# Editing a minibinder against a Bacillales restriction endonuclease

The surface that the binder covers on this Bacillales restriction endonuclease is a patchwork of helices, loops and a short stretch of strand, mixing hydrophobic, polar and charged side chains. The 94-residue starting binder meets it through an N-terminal loop and helices 1 and 3.

Target sequence: MKLITYNHHLGKQAIKDEIVQSLIDSLEAVEFKLKKGCARNLRQTIERLMQLQGWSGKIKIDKSRGITITSMKENIGLCLQTGNVGRFYADMLKLQTLYLNGKVDAGIYILPTKQAALIMGDNIANYDRFVEELDLYKKIITIPIHVIGIDI

Starting binder: SKPNPNGNGLTPAEKVNEKLMDLVKKYISGTDKEAAEALAQILRIINESKDLKPEQVTTIINWAKRQLARVKDEKKRSRIKLMIKLLTAKLKSM

The two are predicted to dock like this:
């Protein structure tokens, strides 16, 4: 896959180099054809690649609630978003909550670029908007985040 | 004043803040020689750079505190504590 990246609050620097580079290398090594309706297949492909690299299954943000993030590795929380644009606000809050509770040191966020999202469907969450909104909320969303955009 | 969405072509402010974080990591985890060299560069940035931003200094302090909660090696713990002290003093002066 073709990738672009962005660092919110020194996101990459807050993560062990091996964790980021292993994930990036795994994603770049796989060709994926973006097309309308591919969101589920894209998610499944990325989740499989992450499992092979030692990333966990879903992680609860709290013991008493059924609210989850996609995965975790070595105190790094990860959200994968291939769905609706509105869902990325919840993902910001989930990562921030884990950070404030000392469960993670940083986050990784994976989603399509604007161009990729346009191919995939209507109202798909996109990297370009996510990065702009992270900057808008940078005093509120203080967790370091490494953002990975899946490009065409 | 919008952020750079692709992460390429960092501004001078972004470069110095990433360099400071890399130096802090090198100070904590390096050999005695590497740590001494990193500390000297950290002190220059803290005392001389006009491009440091409070939110990024805060990010480094918070990261160091989380490392302190997890690291058992007493040499590394001592280095982390010094870095928290220096960066907290810098933040208060900003």
């Amino acid at each position: 896959m073709k990738l672009i990246t962005y660092n919110h609050h020194l996101g990459k620097q807050a993560i062990k180099d091996e964790i980021v580079q292993s994930l990036i290398d795994s994603l770049e090594a796989v060709e994926f054809k973006l097309k309308k309706g591919c969101a589920r297949n894209l998610r499944q492909t990325i989740e499989r690649l992450m499992q092979l690299q030692g990333w966990s299954g879903k992680i609860k943000i709290d013991k008493s609630r059924g609210i989850t993030i996609t995965s975790m590795k070595e105190n790094i929380g990860l959200c994968l978003q291939t769905g609706n644009v509105g869902r990325f606000y919840a993902d910001m809050l989930k990562l921030q909550t884990l950070y404030l509770n000392g469960k993670v040191d940083a986050g990784i966020y994976i989603l399509p670029t604007k161009q990729a999202a346009l191919i995939m469907g209507d109202n798909i969450a996109n990297y370009d908007r996510f990065v702009e909104e992270l900057d808008l909320y940078k005093k509120i969303i203080t967790i370091p985040i490494h953002v990975i955009g899946i490009d065409i | 004043s919008k952020p750079n969405p692709n992460g390429n072509g960092l501004t001078p402010a972004e470069k110095v803040n990433e360099k400071l974080m890399d130096l802090v990591k090198k100070y904590i985890s390096g050999t005695d020689k590497e740590a001494a060299e990193a500390l000297a560069q950290i002190l220059r940035i803290i005392n001389e750079s006009k491009d440091l931003k409070p939110e990024q200094v805060t990010t480094i302090i918070n990261w160091a505190k989380r490392q302190l909660a997890r690291v058992k090696d007493e040499k590394k713990r001592s280095r982390i504590k010094l870095m928290i002290k220096l960066l907290t003093a810098k933040l208060k002066s900003m």

All structures and outcomes here come from computation, not from experiment. Each design edits the binder and is compared with the current lead, the best design so far. Edits are kept only when a design takes the lead.

## 1. Positions 4 and 17

Isoleucine in place of Asn4, with tryptophan in place of Asn17, is predicted to be neutral. The asparagines only graze target Tyr6 and Leu10, respectively. The binder adopts a different pose, in which neither hydrophobic replacement finds a lasting partner.

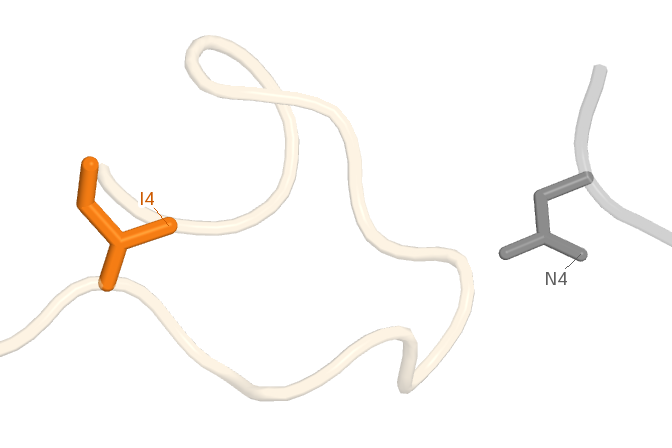
Isoleucine in place of Asn4, with the old binder overlaid on the new pose; close-ups show old side chains in gray, new ones in orange and target residues (none close enough here) in blue. Throughout, dashed lines are the polar contacts of just the one model drawn; the text counts only contacts that most of the models share.

## 2. Positions 41 and 78

With glutamate in place of Gln41 and alanine in place of Ser78, the design ranks about the same. These positions, in helices 2 and 4, make no stable target contact before or after, which probably explains the indifference.

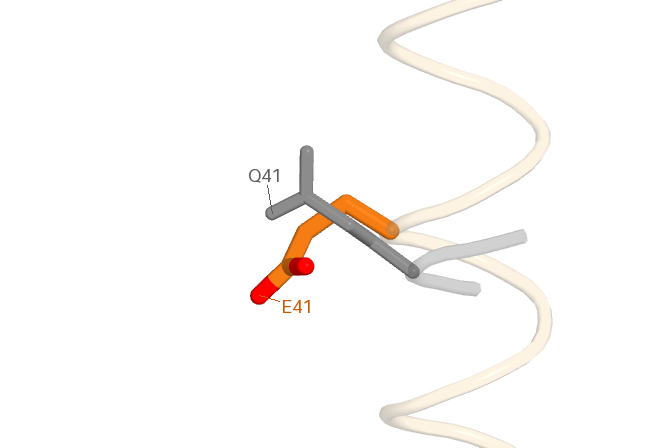
Glutamate in place of Gln41, with no target residue close enough to draw.

## 3. Positions 3 and 59

Phenylalanine in place of Pro3 and valine in place of Thr59 are together predicted to improve binding. The larger ring keeps the N-terminal loop against target Tyr6, Val131 and Asp135 and also reaches Glu132. In helix 3, valine retains the contacts with target His9 and Leu10 while trading a hydroxyl for a methyl, plausibly a better match for leucine. This becomes the current lead.

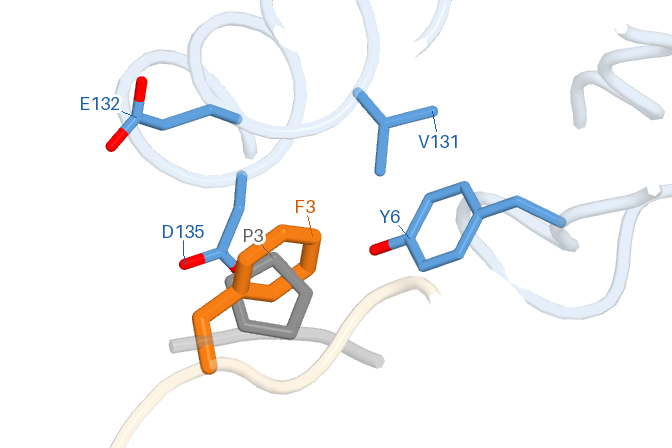
Phenylalanine in place of Pro3, with target Tyr6, Val131, Glu132 and Asp135.

## 4. Positions 6 and 21

Arginine in place of Asn6, plus phenylalanine in place of Met21, leaves predicted binding essentially unchanged. Unlike the loosely touching asparagine, the arginine lies against target Ile4 and Thr113 and forms salt bridges with Asp128 and Asp151. In helix 1, phenylalanine adds target Ala14 to methionine's partners, Leu10 and Gln13. Extra contacts evidently do not guarantee a gain.

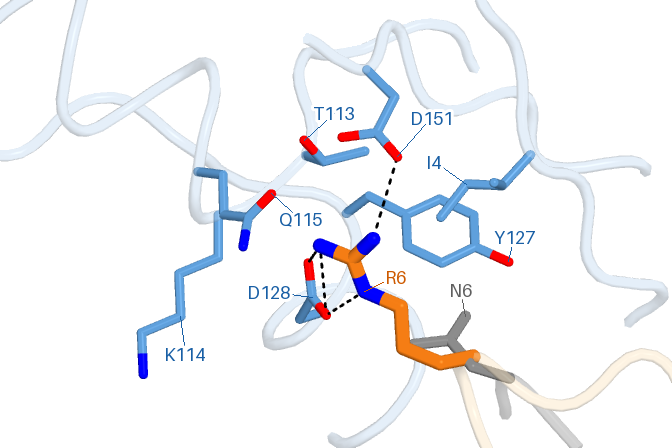
Arginine in place of Asn6, with target residues including Ile4, Thr113, Asp128 and Asp151.

## 5. Positions 5 and 6

Tyrosine in place of Pro5, combined with arginine in place of Asn6, is predicted to be neutral. The pose shifts: position 5 moves from target Val131 to Ile4, and the arginine merely brushes target Tyr6. Binder Phe3 loses target Tyr6, Val131 and Glu132, so the loop seems to exchange one foothold for another.

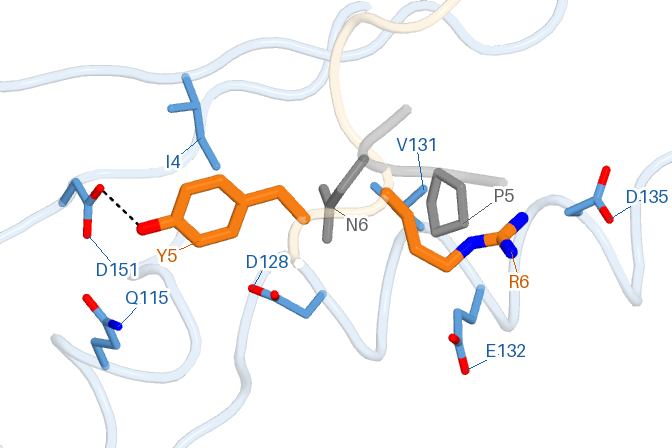
Tyrosine in place of Pro5 and arginine in place of Asn6, with the old binder overlaid on the new pose near target Ile4, Asp128, Val131 and Glu132.

## 6. Positions 5 and 56

With tyrosine in place of Pro5 and histidine in place of Gln56, the design is predicted to bind better. The tyrosine gives up target Val131 and only skims Tyr127 and Asp128. Histidine, in helix 3, settles against target Leu10, where glutamine had no steady contact, and binder Met21 gains target Ala14. Fuller coverage of this hydrophobic patch may account for the gain. Both edits enter the current lead.

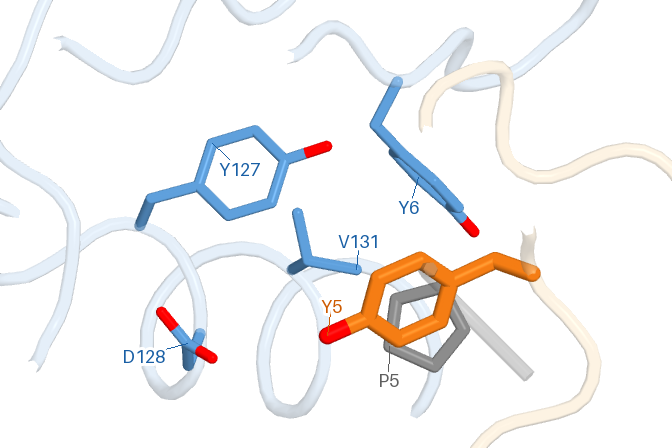
Tyrosine in place of Pro5, with target Tyr6, Tyr127, Asp128 and Val131.

## 7. Positions 9 and 18

Tyrosine in place of Gly9 and alanine in place of Glu18 are predicted to impair binding. The loop tyrosine loses glycine's faint contact with target Tyr6. Alanine, in helix 1, still meets target Gln13 but cannot keep glutamate's hydrogen bond to Asn7. Binder His56 also parts from target Leu10, which may contribute.

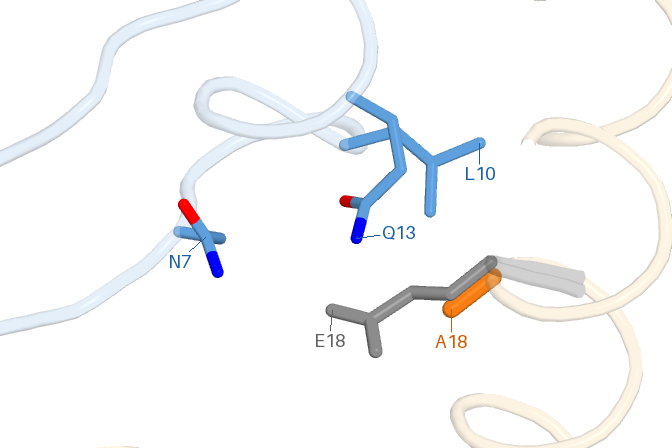
Alanine in place of Glu18, with target Asn7, Leu10 and Gln13.

## 8. Positions 3 and 18

The design with methionine in place of Phe3 and glutamine in place of Glu18 ranks worse. The flexible methionine does not hold the ring's contact with target Glu132. Glutamine lies against target Leu10 and Gln13 without bonding to Asn7, while binder Met21 loses Leu10.

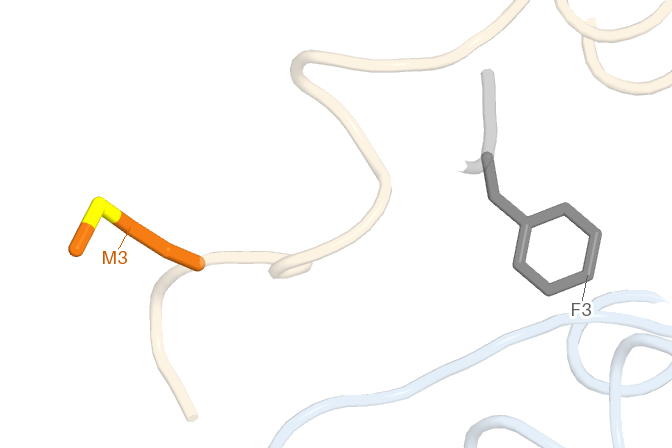
Methionine in place of Phe3, with the old binder overlaid on the new pose and no target residue close enough to draw.

## 9. Positions 59 and 66

Leucine in place of Val59, together with leucine in place of Arg66, is predicted to be strongly deleterious. No reliable pose emerges. In the current lead, Arg66 extends from helix 3 to hydrogen-bond to the backbone of target Tyr99 and Val104, which a leucine side chain cannot do. The larger residue at 59 might also crowd target His9 and Leu10.

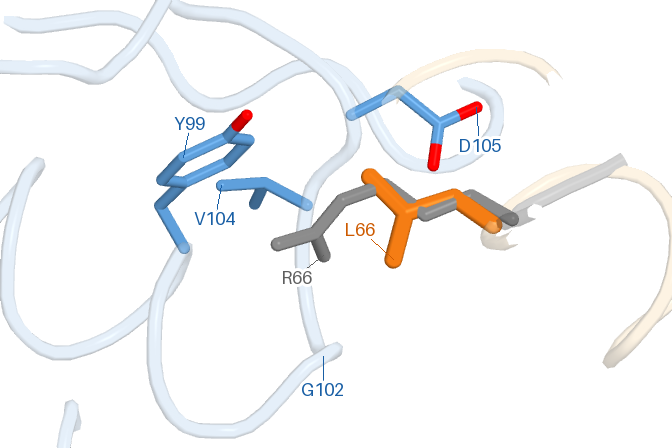
Leucine in place of Arg66, with target Tyr99, Gly102, Val104 and Asp105.

## 10. Positions 22 and 25

With serine in place of Asp22 and leucine in place of Lys25, the design is far less likely to bind, by the model. Its placement on the target becomes uncertain. Asp22 only grazes target Gln13, whereas Lys25 bonds to the backbone of Gln13 and Ile15 and pairs with Asp17. Losing that charged amine from helix 1 is the likelier cause, though it is not isolated.

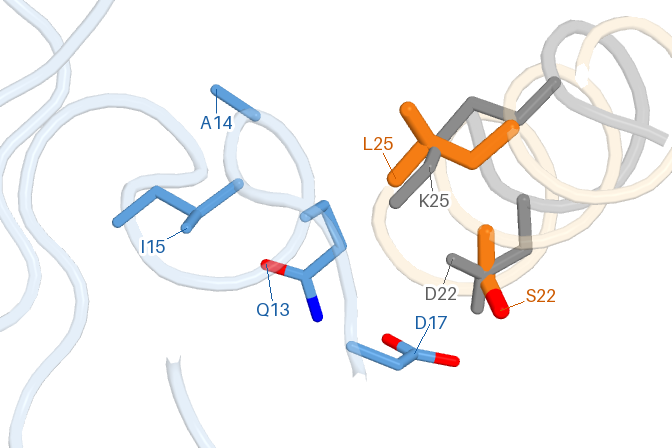
Leucine in place of Lys25 and serine in place of Asp22, with target Gln13, Ala14, Ile15 and Asp17.

## 11. Positions 8 and 22

Glutamine in place of Asn8 and asparagine in place of Asp22 are predicted to impair binding. Position 8 loses its light touch on target Tyr6 and Asn7, position 22 still skims Gln13, and binder Met21 loses target Ala14. These small changes offer no clear explanation.

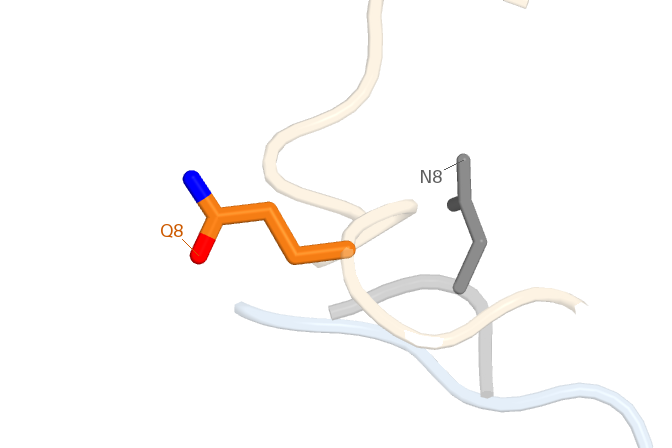
Glutamine in place of Asn8, with the old binder overlaid on the new pose and no target residue close enough to draw.

## 12. Positions 3 and 59

Proline in place of Phe3, with threonine in place of Val59, ranks worse. Proline loses target Glu132, while threonine keeps His9 and Leu10. This reversal of design 3 supports the value of the pair without separating its members.

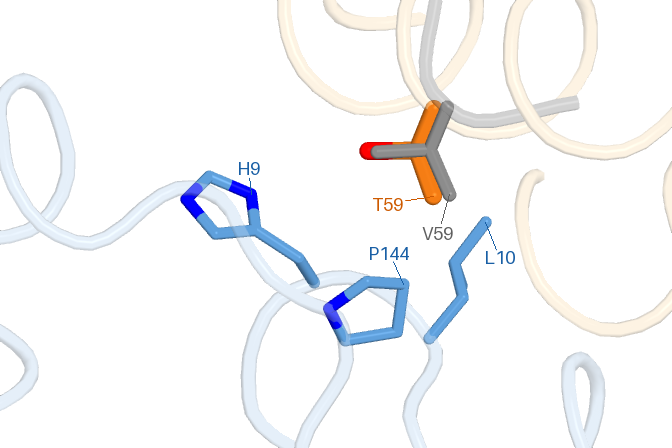
Threonine in place of Val59, with target His9, Leu10 and Pro144.

## 13. Positions 3 and 25

Proline in place of Phe3 and arginine in place of Lys25 give a design predicted to bind worse. Position 3 moves from target Glu132 to Ile24. Arginine preserves the salt bridge to target Asp17 and the backbone bond to Gln13, but not that to Ile15. Every design removing Phe3 has fallen back, so arginine need not be responsible.

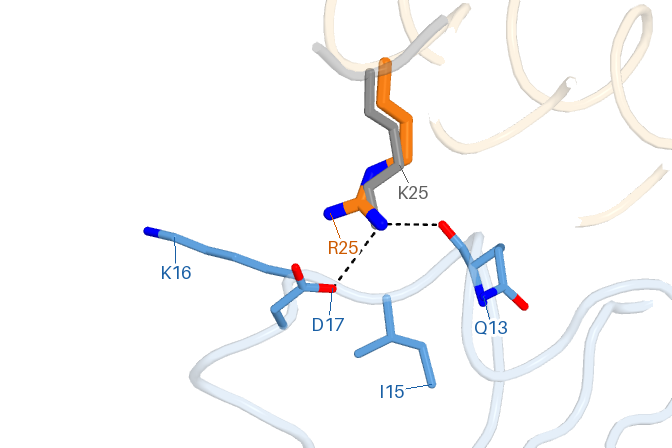
Arginine in place of Lys25, with target Gln13, Ile15, Lys16 and Asp17.

## 14. Positions 10 and 18

Tyrosine in place of the binder's Leu10, plus glutamine in place of Glu18, is predicted to be deleterious. Position 10, previously a loop residue without a steady partner, now meets target Tyr6 and bonds to the Asn7 backbone. However, glutamine again drops the bond to Asn7, and binder His56 loses target Leu10, possibly outweighing those additions.

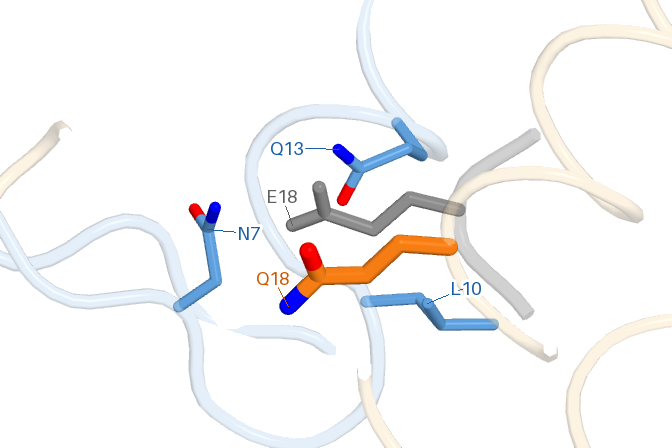
Glutamine in place of Glu18, with target Asn7, Leu10 and Gln13.

## 15. Positions 9 and 60

With tyrosine in place of Gly9 and methionine in place of Ile60, the ranking hardly moves. The tyrosine again finds no partner. Methionine takes over isoleucine's contact from helix 3 to target Leu10, although binder Met21 loses Leu10 and Ala14. Tyrosine's tolerance here hints that alanine at 18 was the costlier edit in design 7.

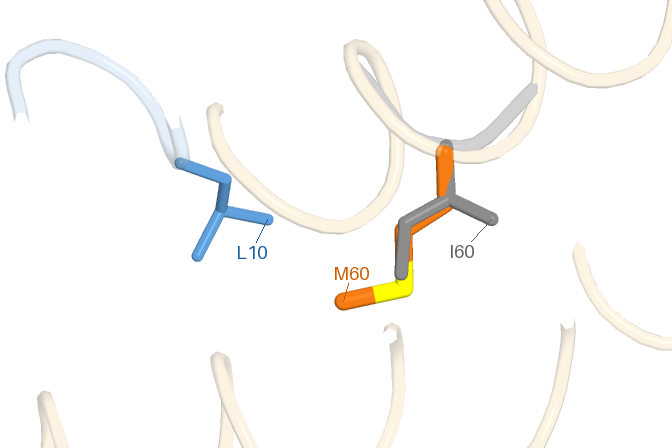
Methionine in place of Ile60, with target Leu10.

## 16. Positions 6, 17 and 21

Arginine in place of Asn6, glycine in place of Asn17 and phenylalanine in place of Met21 are jointly predicted to be beneficial. Arginine gains target Ile4, glycine grazes Leu10 as asparagine did, and phenylalanine covers Leu10, Gln13 and Ala14. Binder Glu55 forms a salt bridge with target Lys138, while binder Lys25 loses its bridge to Asp17. The edits at 6 and 21 were neutral as a pair in design 4, so the glycine or the intervening changes may matter. All three join the current lead.

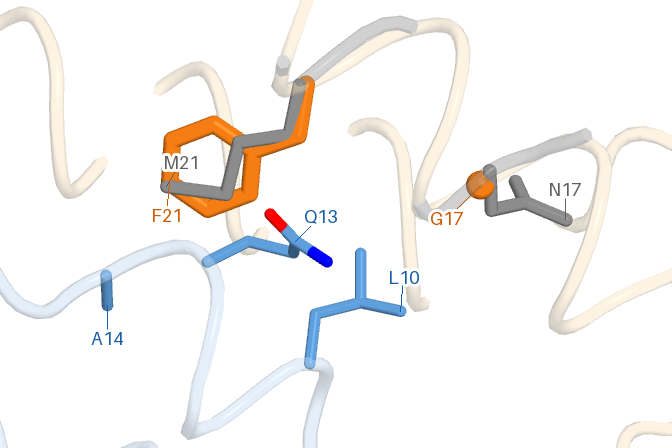
Phenylalanine in place of Met21 and glycine in place of Asn17, with target Leu10, Gln13 and Ala14.

## 17. Positions 4 and 21

Serine in place of Asn4 and serine in place of Phe21 are predicted to impair binding severely. Position 4 keeps its slight contact with target Asp128. Ser21 hydrogen-bonds to target Gln13 but no longer reaches Leu10 or Ala14, suggesting that a small polar group cannot substitute for hydrophobic bulk here.

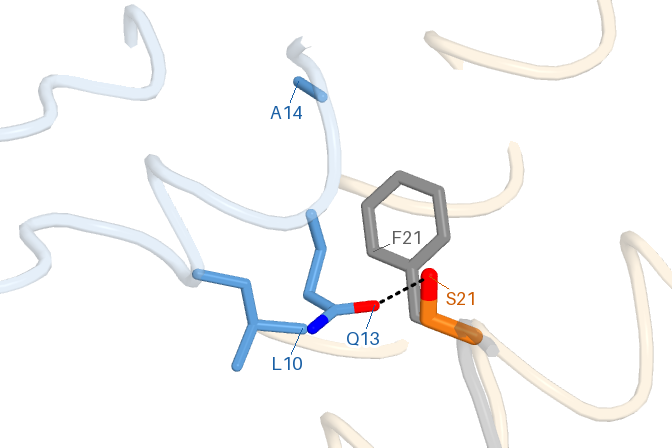
Serine in place of Phe21, with target Leu10, Gln13 and Ala14.

## 18. Positions 18 and 53

With valine in place of Glu18 and threonine in place of Lys53, the design ranks better and becomes the current lead. Valine stays against target Gln13 without the bond to Asn7, so losing that bond cannot alone explain the earlier setbacks. Loop position 53 has no stable target contact either way. New hydrogen bonds, from binder Asp22 to target Gln13 and binder Arg70 to target Asn75, may contribute.

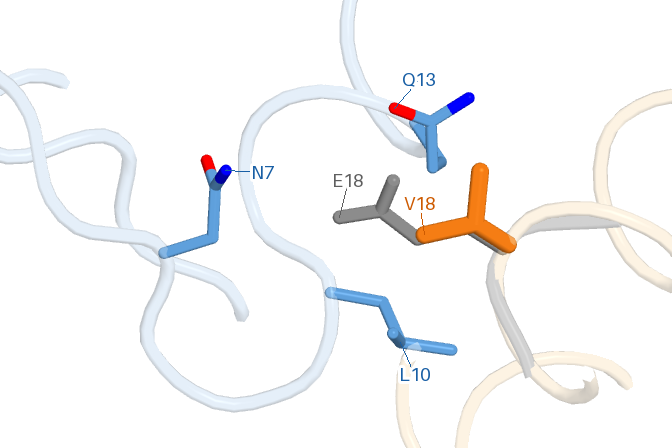
Valine in place of Glu18, with target Asn7, Leu10 and Gln13.

## The resulting binder

Design 18 is the best overall, ranking far better than the start, with a confidently predicted interface. It carries Phe3, Tyr5, Arg6, Gly17, Val18, Phe21, Thr53, His56 and Val59.

Final binder: SKFNYRGNGLTPAEKVGVKLFDLVKKYISGTDKEAAEALAQILRIINESKDLTPEHVTVIINWAKRQLARVKDEKKRSRIKLMIKLLTAKLKSM

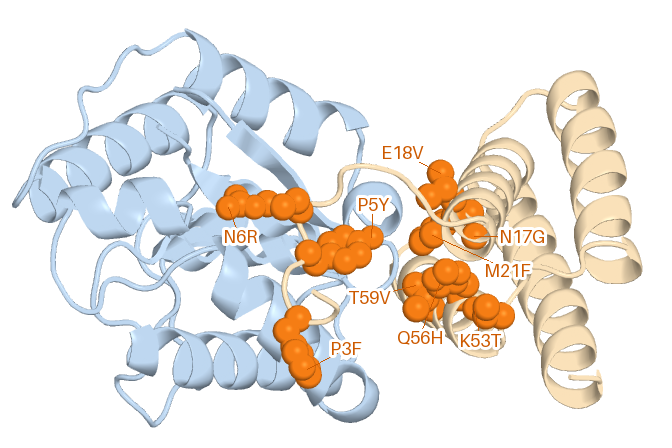
The final complex, with the target in pale blue, the binder in pale orange and side chains that differ from the start as orange spheres.

## What the target wants

Because the edits came in groups, individual preferences remain inferences. The predictions favor close, largely hydrophobic coverage of target His9, Leu10, Gln13 and Ala14: a bulky nonpolar residue at binder position 21, valines at 18 and 59, and rings at 56 and 63 (histidine and tryptophan). In the N-terminal loop, they favor aromatic residues at 3 and 5, against target Glu132 and Tyr6.

Around this patch, they favor long, positively charged side chains that donate hydrogen bonds. Binder Lys25 reaches the backbone of target Gln13, Arg66 that of Tyr99, and Arg70 that of Gly102 while pairing with Asp105. Binder Asp22, Glu55 and Gln67 add bonds to target Gln13, His9 and Asp105, respectively.

The predictions argue most strongly against designs that put serine at 21 or leucine at 25 or 66. Designs that remove Phe3, or place alanine or glutamine at 18, also fare worse.